# Editing a nanobody against a bacterial DUF4286 protein

The starting nanobody met its target, a bacterial DUF4286 family protein, almost entirely through CDR3. All structures and binding effects described here were computed, and none was measured.

Target sequence: MPFIARFSFDVPFGKKPAALALCKSWHRLEATLGWPEARVLEGSIGAPESRLEFEYQVESLSDLESMWNKLDDPRVAAFMEEEGNDLAPFVVPASNRWQIFRIRS

Starting nanobody: QVQLVESGGGSVQAGGSLRLSCAASGRTSILKAMAWFRQAPGKERENVAVIIWSDGSTYYAESVKGRFTISRDNAKNTVYLQMNSLKPEDTAVYYCAASFPGGSSSRYSFLYDYWGQGTQVTVSS

In silico complex, binder last:
């Protein structure tokens, strides 16, 4: 029973190009952790211009929990400590959210 | 979903103490960690303390170690932040946050899905 796990956040004005570049580095790290490849969406007509969304398809909720637990890998902490790799400056505070959808068709 | 409500903020003189409370309600069985963050004017929001729900493990920012204590009351689904030896530099809006996803390293604000409204703490010299 597949699911979409969507991580979304708003990017501060003027920072979207740099945020997208950092997200590419994150996705390379995610691949080493065994995460599925994300579909990347950005806001356009009808969605906030500031919005980025990252969709991961997983086959079960237990697979999703395993995916999330990989964030405990020391490589994630090391990546975050390098200059320019912290995502927080590119996330409007409290705009970040995970949403999980069951795929029905 | 989860709702978080902070209380206990206020004004105090340097060297004083305050105790913040954060009551969690809703689907609290899904929570992995709860935390306190703070944000001073013109600064980025920073982690102050974290408590892991399953085993009670705690983490503290270096600037507050030895002065602040995070604790929980599982019966009330409430976490507390006891703040002692307060300094003017502790002046900020304090936010309670709760994590839904996995991962034990929860000092990063973007990993927390649920946030309270914030409570002001003002420490005068």
């Amino acid at each position: 029973m597949p699911f979409i796990a969507r991580f979304s956040f708003d990017v501060p004005f003027g920072k979207k190009p740099a945020a997208l570049a950092l997200c590419k580095s994150w996705h390379r790290l995610e691949a080493t952790l065994g995460w599925p490849e994300a579909r990347v969406l950005e806001g356009s007509i009808g969605a906030p211009e500031s919005r980025l969304e990252f969709e991961y398809q997983v086959e079960s909720l237990s697979d999703l929990e395993s995916m999330w637990n990989k964030l405990d890998d020391p490589r994630v902490a090391a990546f975050m400590e390098e200059e320019g790799n912290d995502l927080a400056p590119f996330v409007v505070p409290a705009s970040n959210r995970w949403q999980i959808f069951r795929i029905r068709s | 979903q989860v709702q978080l409500v902070e209380s206990g903020g206020g004004s105090v003189q340097a060297g004083g103490s305050l105790r913040l409370s954060c009551a969690a309600s809703g689907r609290t069985s899904i929570l992995k960690a709860m935390a306190w963050f703070r944000q001073a004017p013109g600064k980025e929001r920073e982690n102050v303390a974290v408590i892991i729900w399953s085993d009670g493990s705690t983490y503290y920012a270096e600037s507050v170690k030895g002065r602040f204590t995070i604790s929980r009351d599982n019966a009330k689904n409430t976490v507390y932040l006891q703040m002692n030896s307060l300094k003017p530099e502790d002046t900020a809006v304090y936010y309670c946050a709760a994590s839904f996803p996995g991962g034990s390293s929860s000092r990063y604000s973007f990993l927390y899905d649920y946030w309270g409204q914030g409570t002001q703490v003002t420490v005068s010299s």

Numbering runs sequentially along each chain, and residues from 100 upward are always the binder's. F100 and P101 rested on the target's helical W68, with P101 also reaching strand residue W98. S104 and S105 hydrogen-bonded to target D72, R107 formed a salt bridge with E81, Y108 lay against M80, and L111 against L71.

F110 sat among target F7, W26, M80, L87 and N96. The backbones of F110 and Y112 bonded to N96, while D113 lay against R97 and bonded to the backbone of W98. Framework residue W115 touched target A94.

Each design was made from the current lead, initially this nanobody, and compared with it. Edits were carried forward only when they produced a new lead.

## The CDR3 glycines and their surroundings

G102K/G103Y replaced glycines that brushed target W68 and N69, and N69 and D72, respectively. The design was predicted to bind more weakly. It had no reliable pose, so the cause is uncertain, though the loop may need glycine's flexibility or small size here.

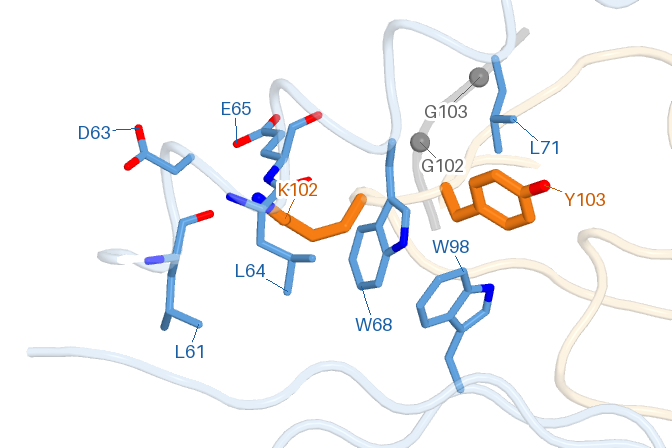
G102K/G103Y laid onto the earlier pose near target E65, W68 and L71, with old side chains gray, new ones orange and target residues blue. Throughout, dashed lines are the polar contacts of just the one model drawn; a bond that most other predictions lack is treated as absent in the text.

G102P/S105G changed the glycine beside target W68 and the serine whose backbone bonded to D72. Predicted binding was essentially unchanged, and the lead stayed. P102 packed against W68 and binder E44 met target P89, but G105 only grazed D72. Gains and losses may have cancelled.

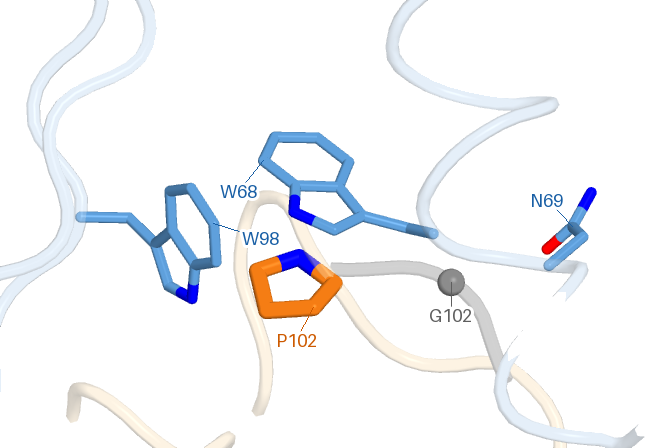
G102P beside target W68, N69 and W98.

G103A/Y114G altered residues with only glancing contacts, G103 with target N69 and D72, and Y114 with R97. The predicted effect was negative. No dependable pose emerged, and the original contacts do not explain why; either residue might help shape the loop.

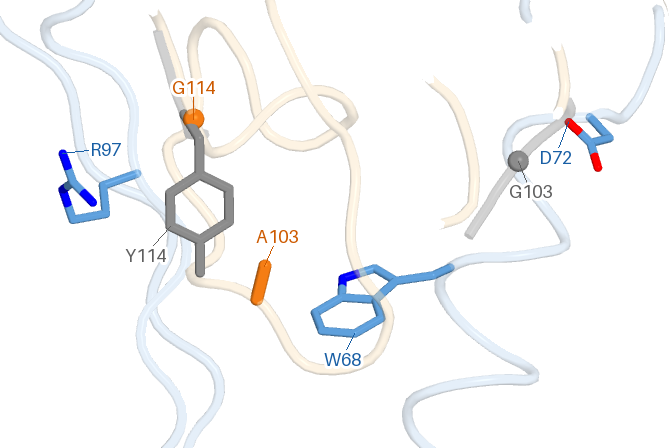
G103A/Y114G laid onto the earlier pose, with target W68, D72 and R97.

## Around target W68 and W98

P101I/D113E changed the proline against target W68 and W98, and the aspartate against R97 and the W98 backbone. The result was a large predicted gain, and this became the current lead. Both new residues kept the same partners. Isoleucine may fit the tryptophans better, and the longer glutamate may reach the strand more comfortably, but neither edit was tested alone.

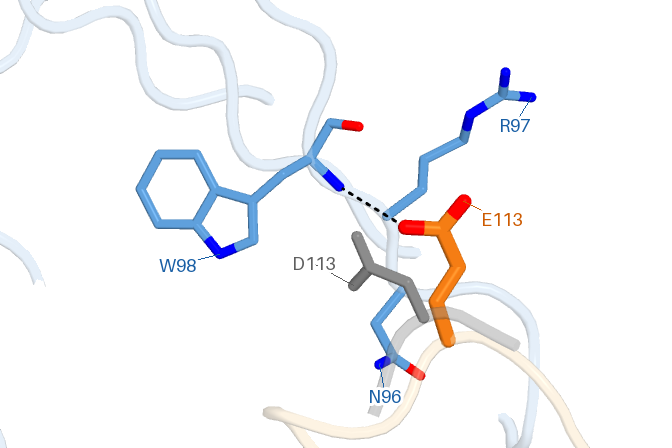
D113E alongside target N96, R97 and W98.

F100S/Y112W replaced the phenylalanine, which now touched both target W68 and W98, and the tyrosine whose backbone bonded to N96. The modelled interface deteriorated sharply. W112 kept its bond, but S100 had no stable contact. Also gone were the S104 bond to D72 and the lead's salt bridge from binder K32 to target E65. Losing the ring at 100 plausibly loosened this side of the interface, though W112 may have contributed.

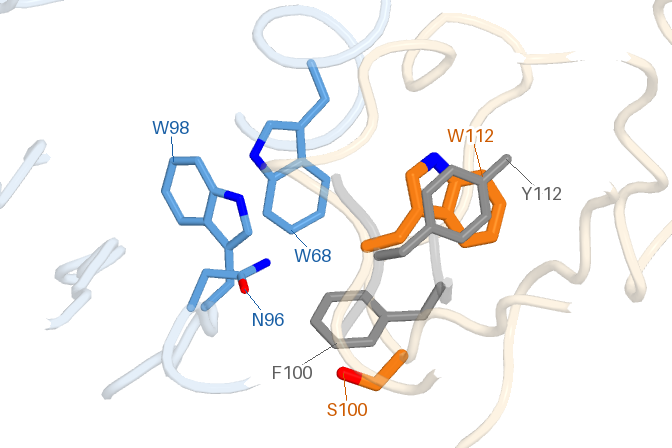
F100S/Y112W with target W68, N96 and W98.

F100Y/Y108I edited the rings resting on target W68 and W98, and on M80. The calculation disfavored the pair. Y100 kept its packing and added a hydrogen bond to the W98 backbone. I108 still touched M80, but F110 no longer did, suggesting that the ring at 108 helps organize the packing there.

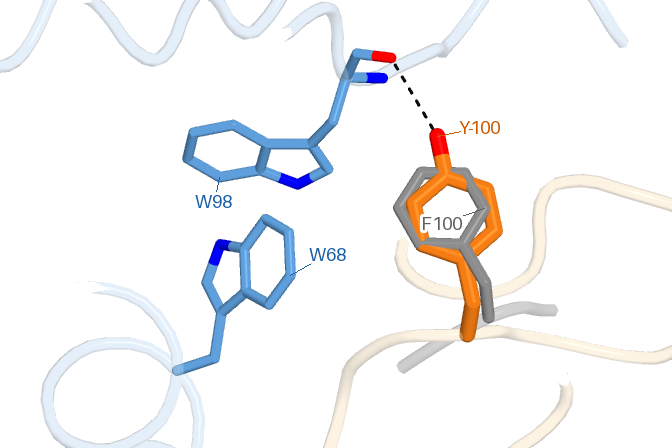
F100Y next to target W68 and W98.

K32Y/I101Y replaced the binder's CDR1 lysine, paired with target E65, and the isoleucine on W68 and W98. Weaker binding was predicted. Y32 found no lasting partner, and although Y101 touched both tryptophans, F100 lost W68. The missing charge pair and crowding by the larger ring are both possible causes.

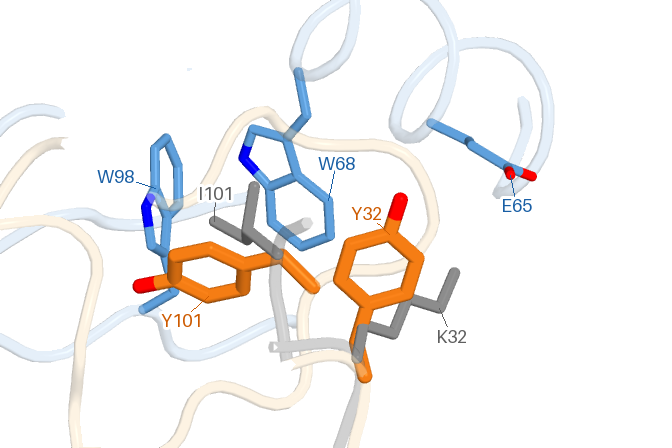
K32Y/I101Y with target E65, W68 and W98.

I101S/S104D changed that same isoleucine and the serine whose backbone bonded to target D72. This brought a predicted loss. S101 still touched both tryptophans and hydrogen-bonded to W98, while binder K32 gained packing on E65 and F110 on V91. D104 kept its backbone bond but put a negative charge beside D72. Repulsion, reduced hydrophobic surface at 101, or both probably outweighed the additions.

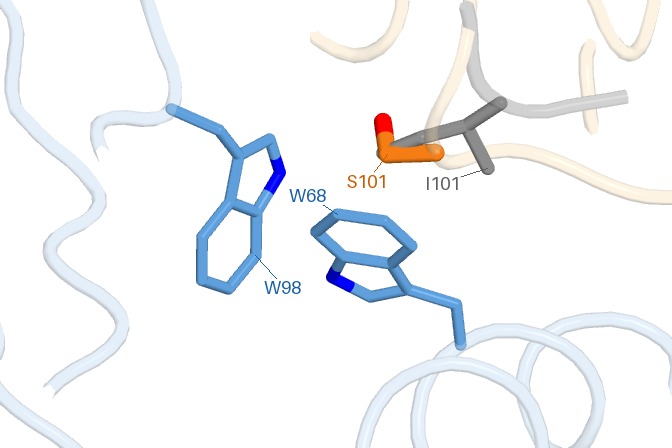
I101S against target W68 and W98.

## From target D72 to the M80 pocket

S105I/F110Y replaced a serine that now touched target L71 and bonded to D72 through backbone and side chain, and the phenylalanine among F7, W26, M80 and L87. The modelled interface deteriorated. I105 packed on L71, V76 and M80 but gave up the D72 bonds. Y110 gained A88, V91 and N96 packing while losing F7 and W26, and W115 left A94. The hydroxyl may have been unwelcome in the pocket's hydrophobic interior.

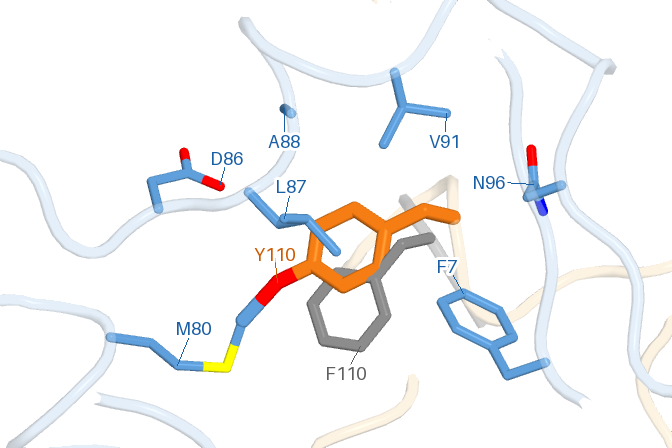
F110Y among target F7, M80, L87, A88, V91 and N96.

S105Y/Y108L changed the serine at target L71 and D72 together with the tyrosine on M80. The predicted effect was strongly negative. Y105 leaned on D72 without hydrogen bonding, and L108 kept M80 while F110 lost it. Bulk at 105 and a missing ring at 108 may both have disturbed the loop's fit against the helices.

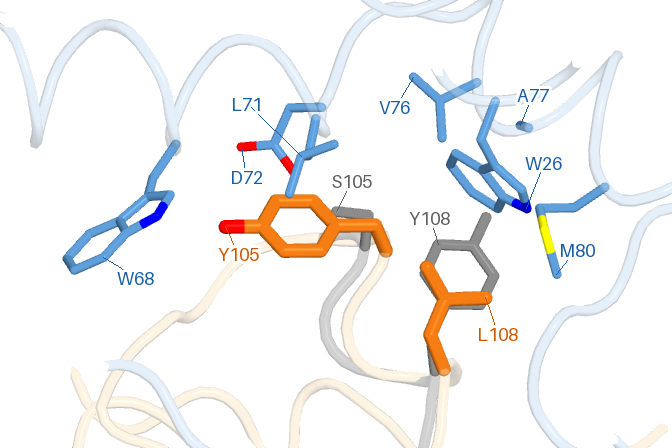
S105Y/Y108L near target L71, D72, V76 and M80.

S105R/S109Q edited that serine again, plus one that skimmed target A88 and N96. This design was predicted to bind more weakly. R105 kept only the backbone bond to D72, forming no salt bridge despite its opposite charge. Q109 packed on A88, but binder K32 lost its salt bridge to E65. Position 105 seems to suit a small side chain.

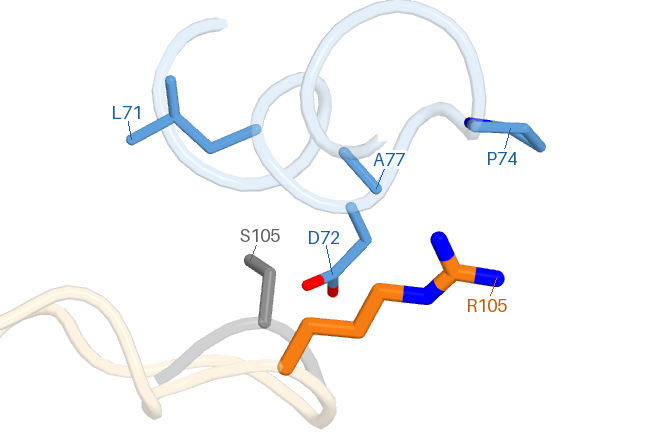
S105R near target L71, D72 and A77.

Y108S/S109K replaced the tyrosine on target M80 and the lightly engaged serine near A88. A large predicted loss followed, with no trustworthy pose. Serine would cover little of M80, which may explain it, though the lysine's role cannot be separated.

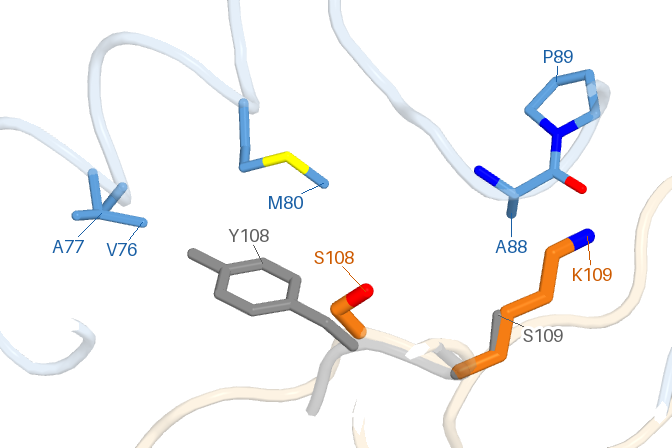
Y108S/S109K laid onto the earlier pose, with target V76, M80 and A88.

## Along target N96

Y108I/Y112K changed the tyrosine on target M80 and the one whose backbone bonded to N96. The calculation strongly disfavored it, and the pose was unresolved. Y108I had already appeared in a milder loss, which casts some suspicion on K112.

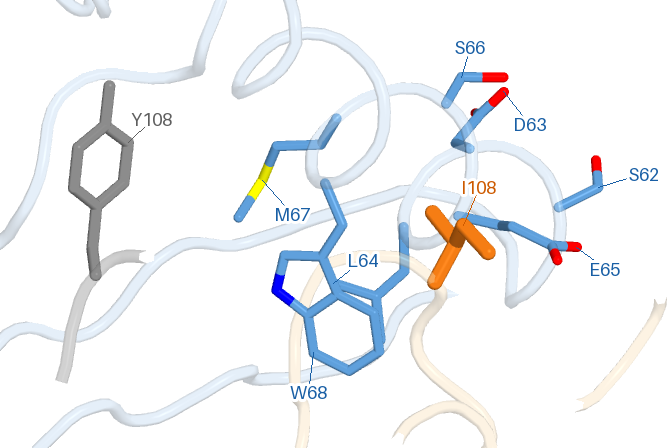
Y108I laid onto the earlier pose, with target L64, E65 and W68.

S104D/Y112R altered residues that bonded through their backbones to target D72 and N96, respectively. Much weaker binding was predicted, again without a credible pose. D104 could be repelled by D72, and R112 might sit poorly near target R97, but both explanations are conjecture.

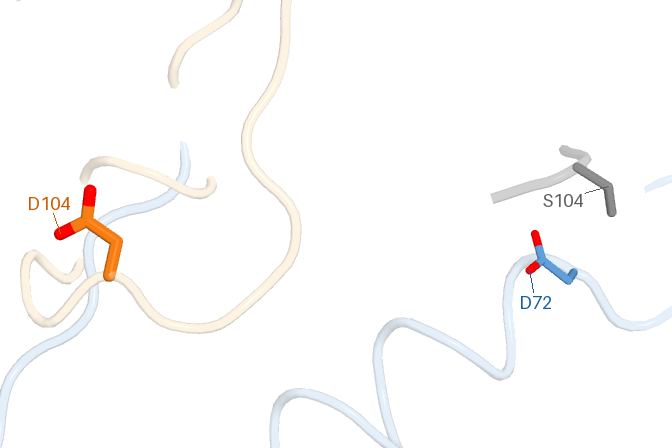
S104D laid onto the earlier pose, with target D72.

L111V/Y112K shortened a leucine that by then only brushed target L71 and N96, and again replaced the tyrosine bonded to N96. The modelled interface deteriorated badly, and no pose could be settled on. A backbone bond does not explain a need for tyrosine, so Y112 may instead support the loop's own conformation.

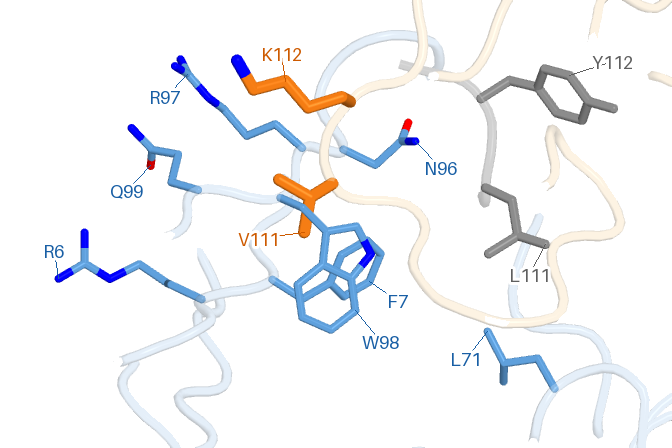
L111V/Y112K laid onto the earlier pose, with target L71, N96, R97 and W98.

## The pocket and the neighboring helices

R107N/F110W replaced an arginine that now merely grazed target A77, and the phenylalanine among F7, W26, M80 and L87. The design was predicted to bind more tightly and became the current lead. W110 traded F7 for A88, kept the other packing and the N96 backbone bond, and added a hydrogen bond to D86. Y108 gained V76, while N107 made no steady contact. The indole probably suits a hydrophobic pocket with a polar rim, although R107N may share the credit.

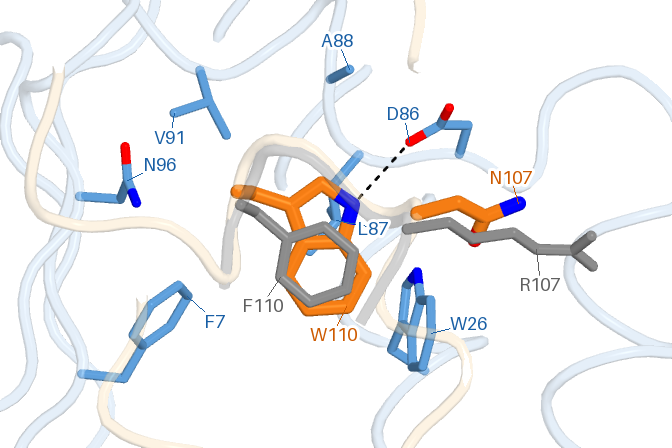
R107N/F110W with target W26, D86, L87, A88 and N96.

I101Y/Y108F changed the isoleucine on target W68 and W98 and the tyrosine on V76 and M80. The predicted effect was negative. Y101 left the tryptophans to pack on L71 and bond to D72, S104 gained a bond to the D72 backbone, and F108 lost V76. The new polar contacts apparently did not repay the lost packing.

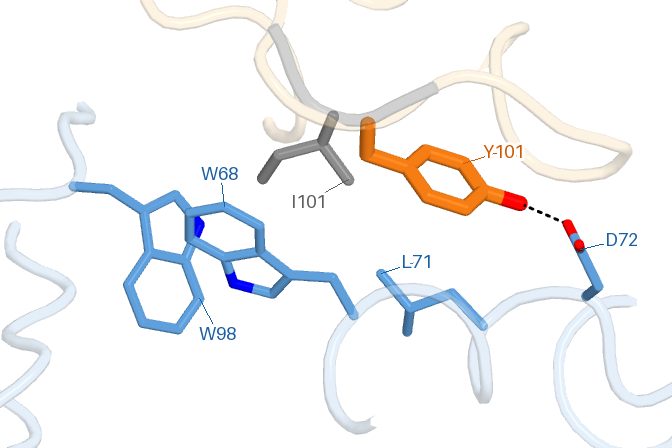
I101Y with target W68, L71, D72 and W98.

F100Y/Y108I returned on the new background, replacing the rings on target W68 and W98 and on V76 and M80. Again there was a predicted loss. Y100 bonded to the W98 backbone but lost W68, and I108 lost V76, though W110 picked up F7. Reduced coverage of the helices is a likely reason.

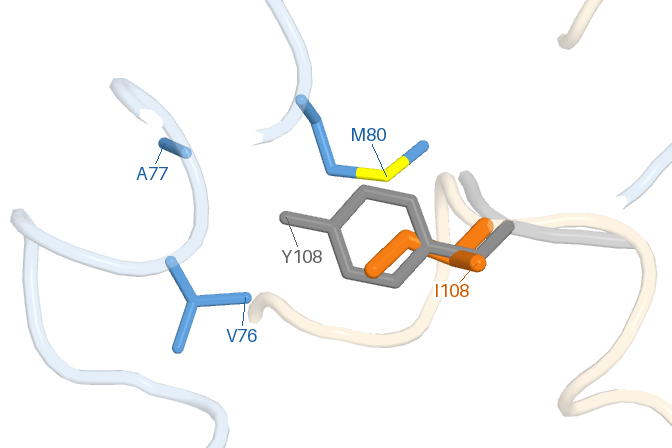
Y108I beside target V76, A77 and M80.

## What this target wants

The best design carried P101I/R107N/F110W/D113E. It was predicted to bind far more tightly than the start, with moderate confidence in its modelled interface.

Final nanobody: QVQLVESGGGSVQAGGSLRLSCAASGRTSILKAMAWFRQAPGKERENVAVIIWSDGSTYYAESVKGRFTISRDNAKNTVYLQMNSLKPEDTAVYYCAASFIGGSSSNYSWLYEYWGQGTQVTVSS

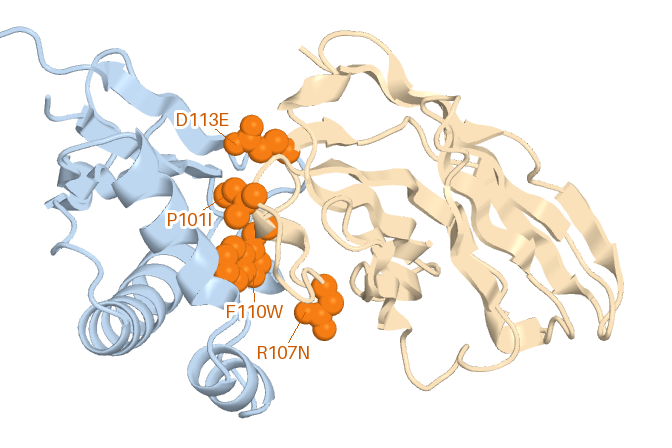
The whole final complex, with the target pale blue, the binder pale orange and side chains that differ from the start as orange spheres.

The predictions favor hydrophobic cover over two patches. Target W68 and W98 suit phenylalanine at binder position 100 and isoleucine at 101. The pocket of W26, M80, L87 and A88 suits tryptophan at 110, which can also bond to D86, with Y108 covering V76 and M80 next door.

Around these patches, the predictions favor binder K32 opposite target E65, glutamate at 113 against R97 and W98, and small, uncharged residues at 104 and 105 near D72. They also favor keeping G103, Y112 and the backbone bonds to N96.

Designs fared worse in the calculation when they replaced Y108 or Y112, put tyrosine at 100 or 101, added bulk at 105, or placed an acid at 104. Because all edits came in pairs, these individual preferences remain inferences. Extra hydrogen bonds did not rescue designs that gave up hydrophobic packing.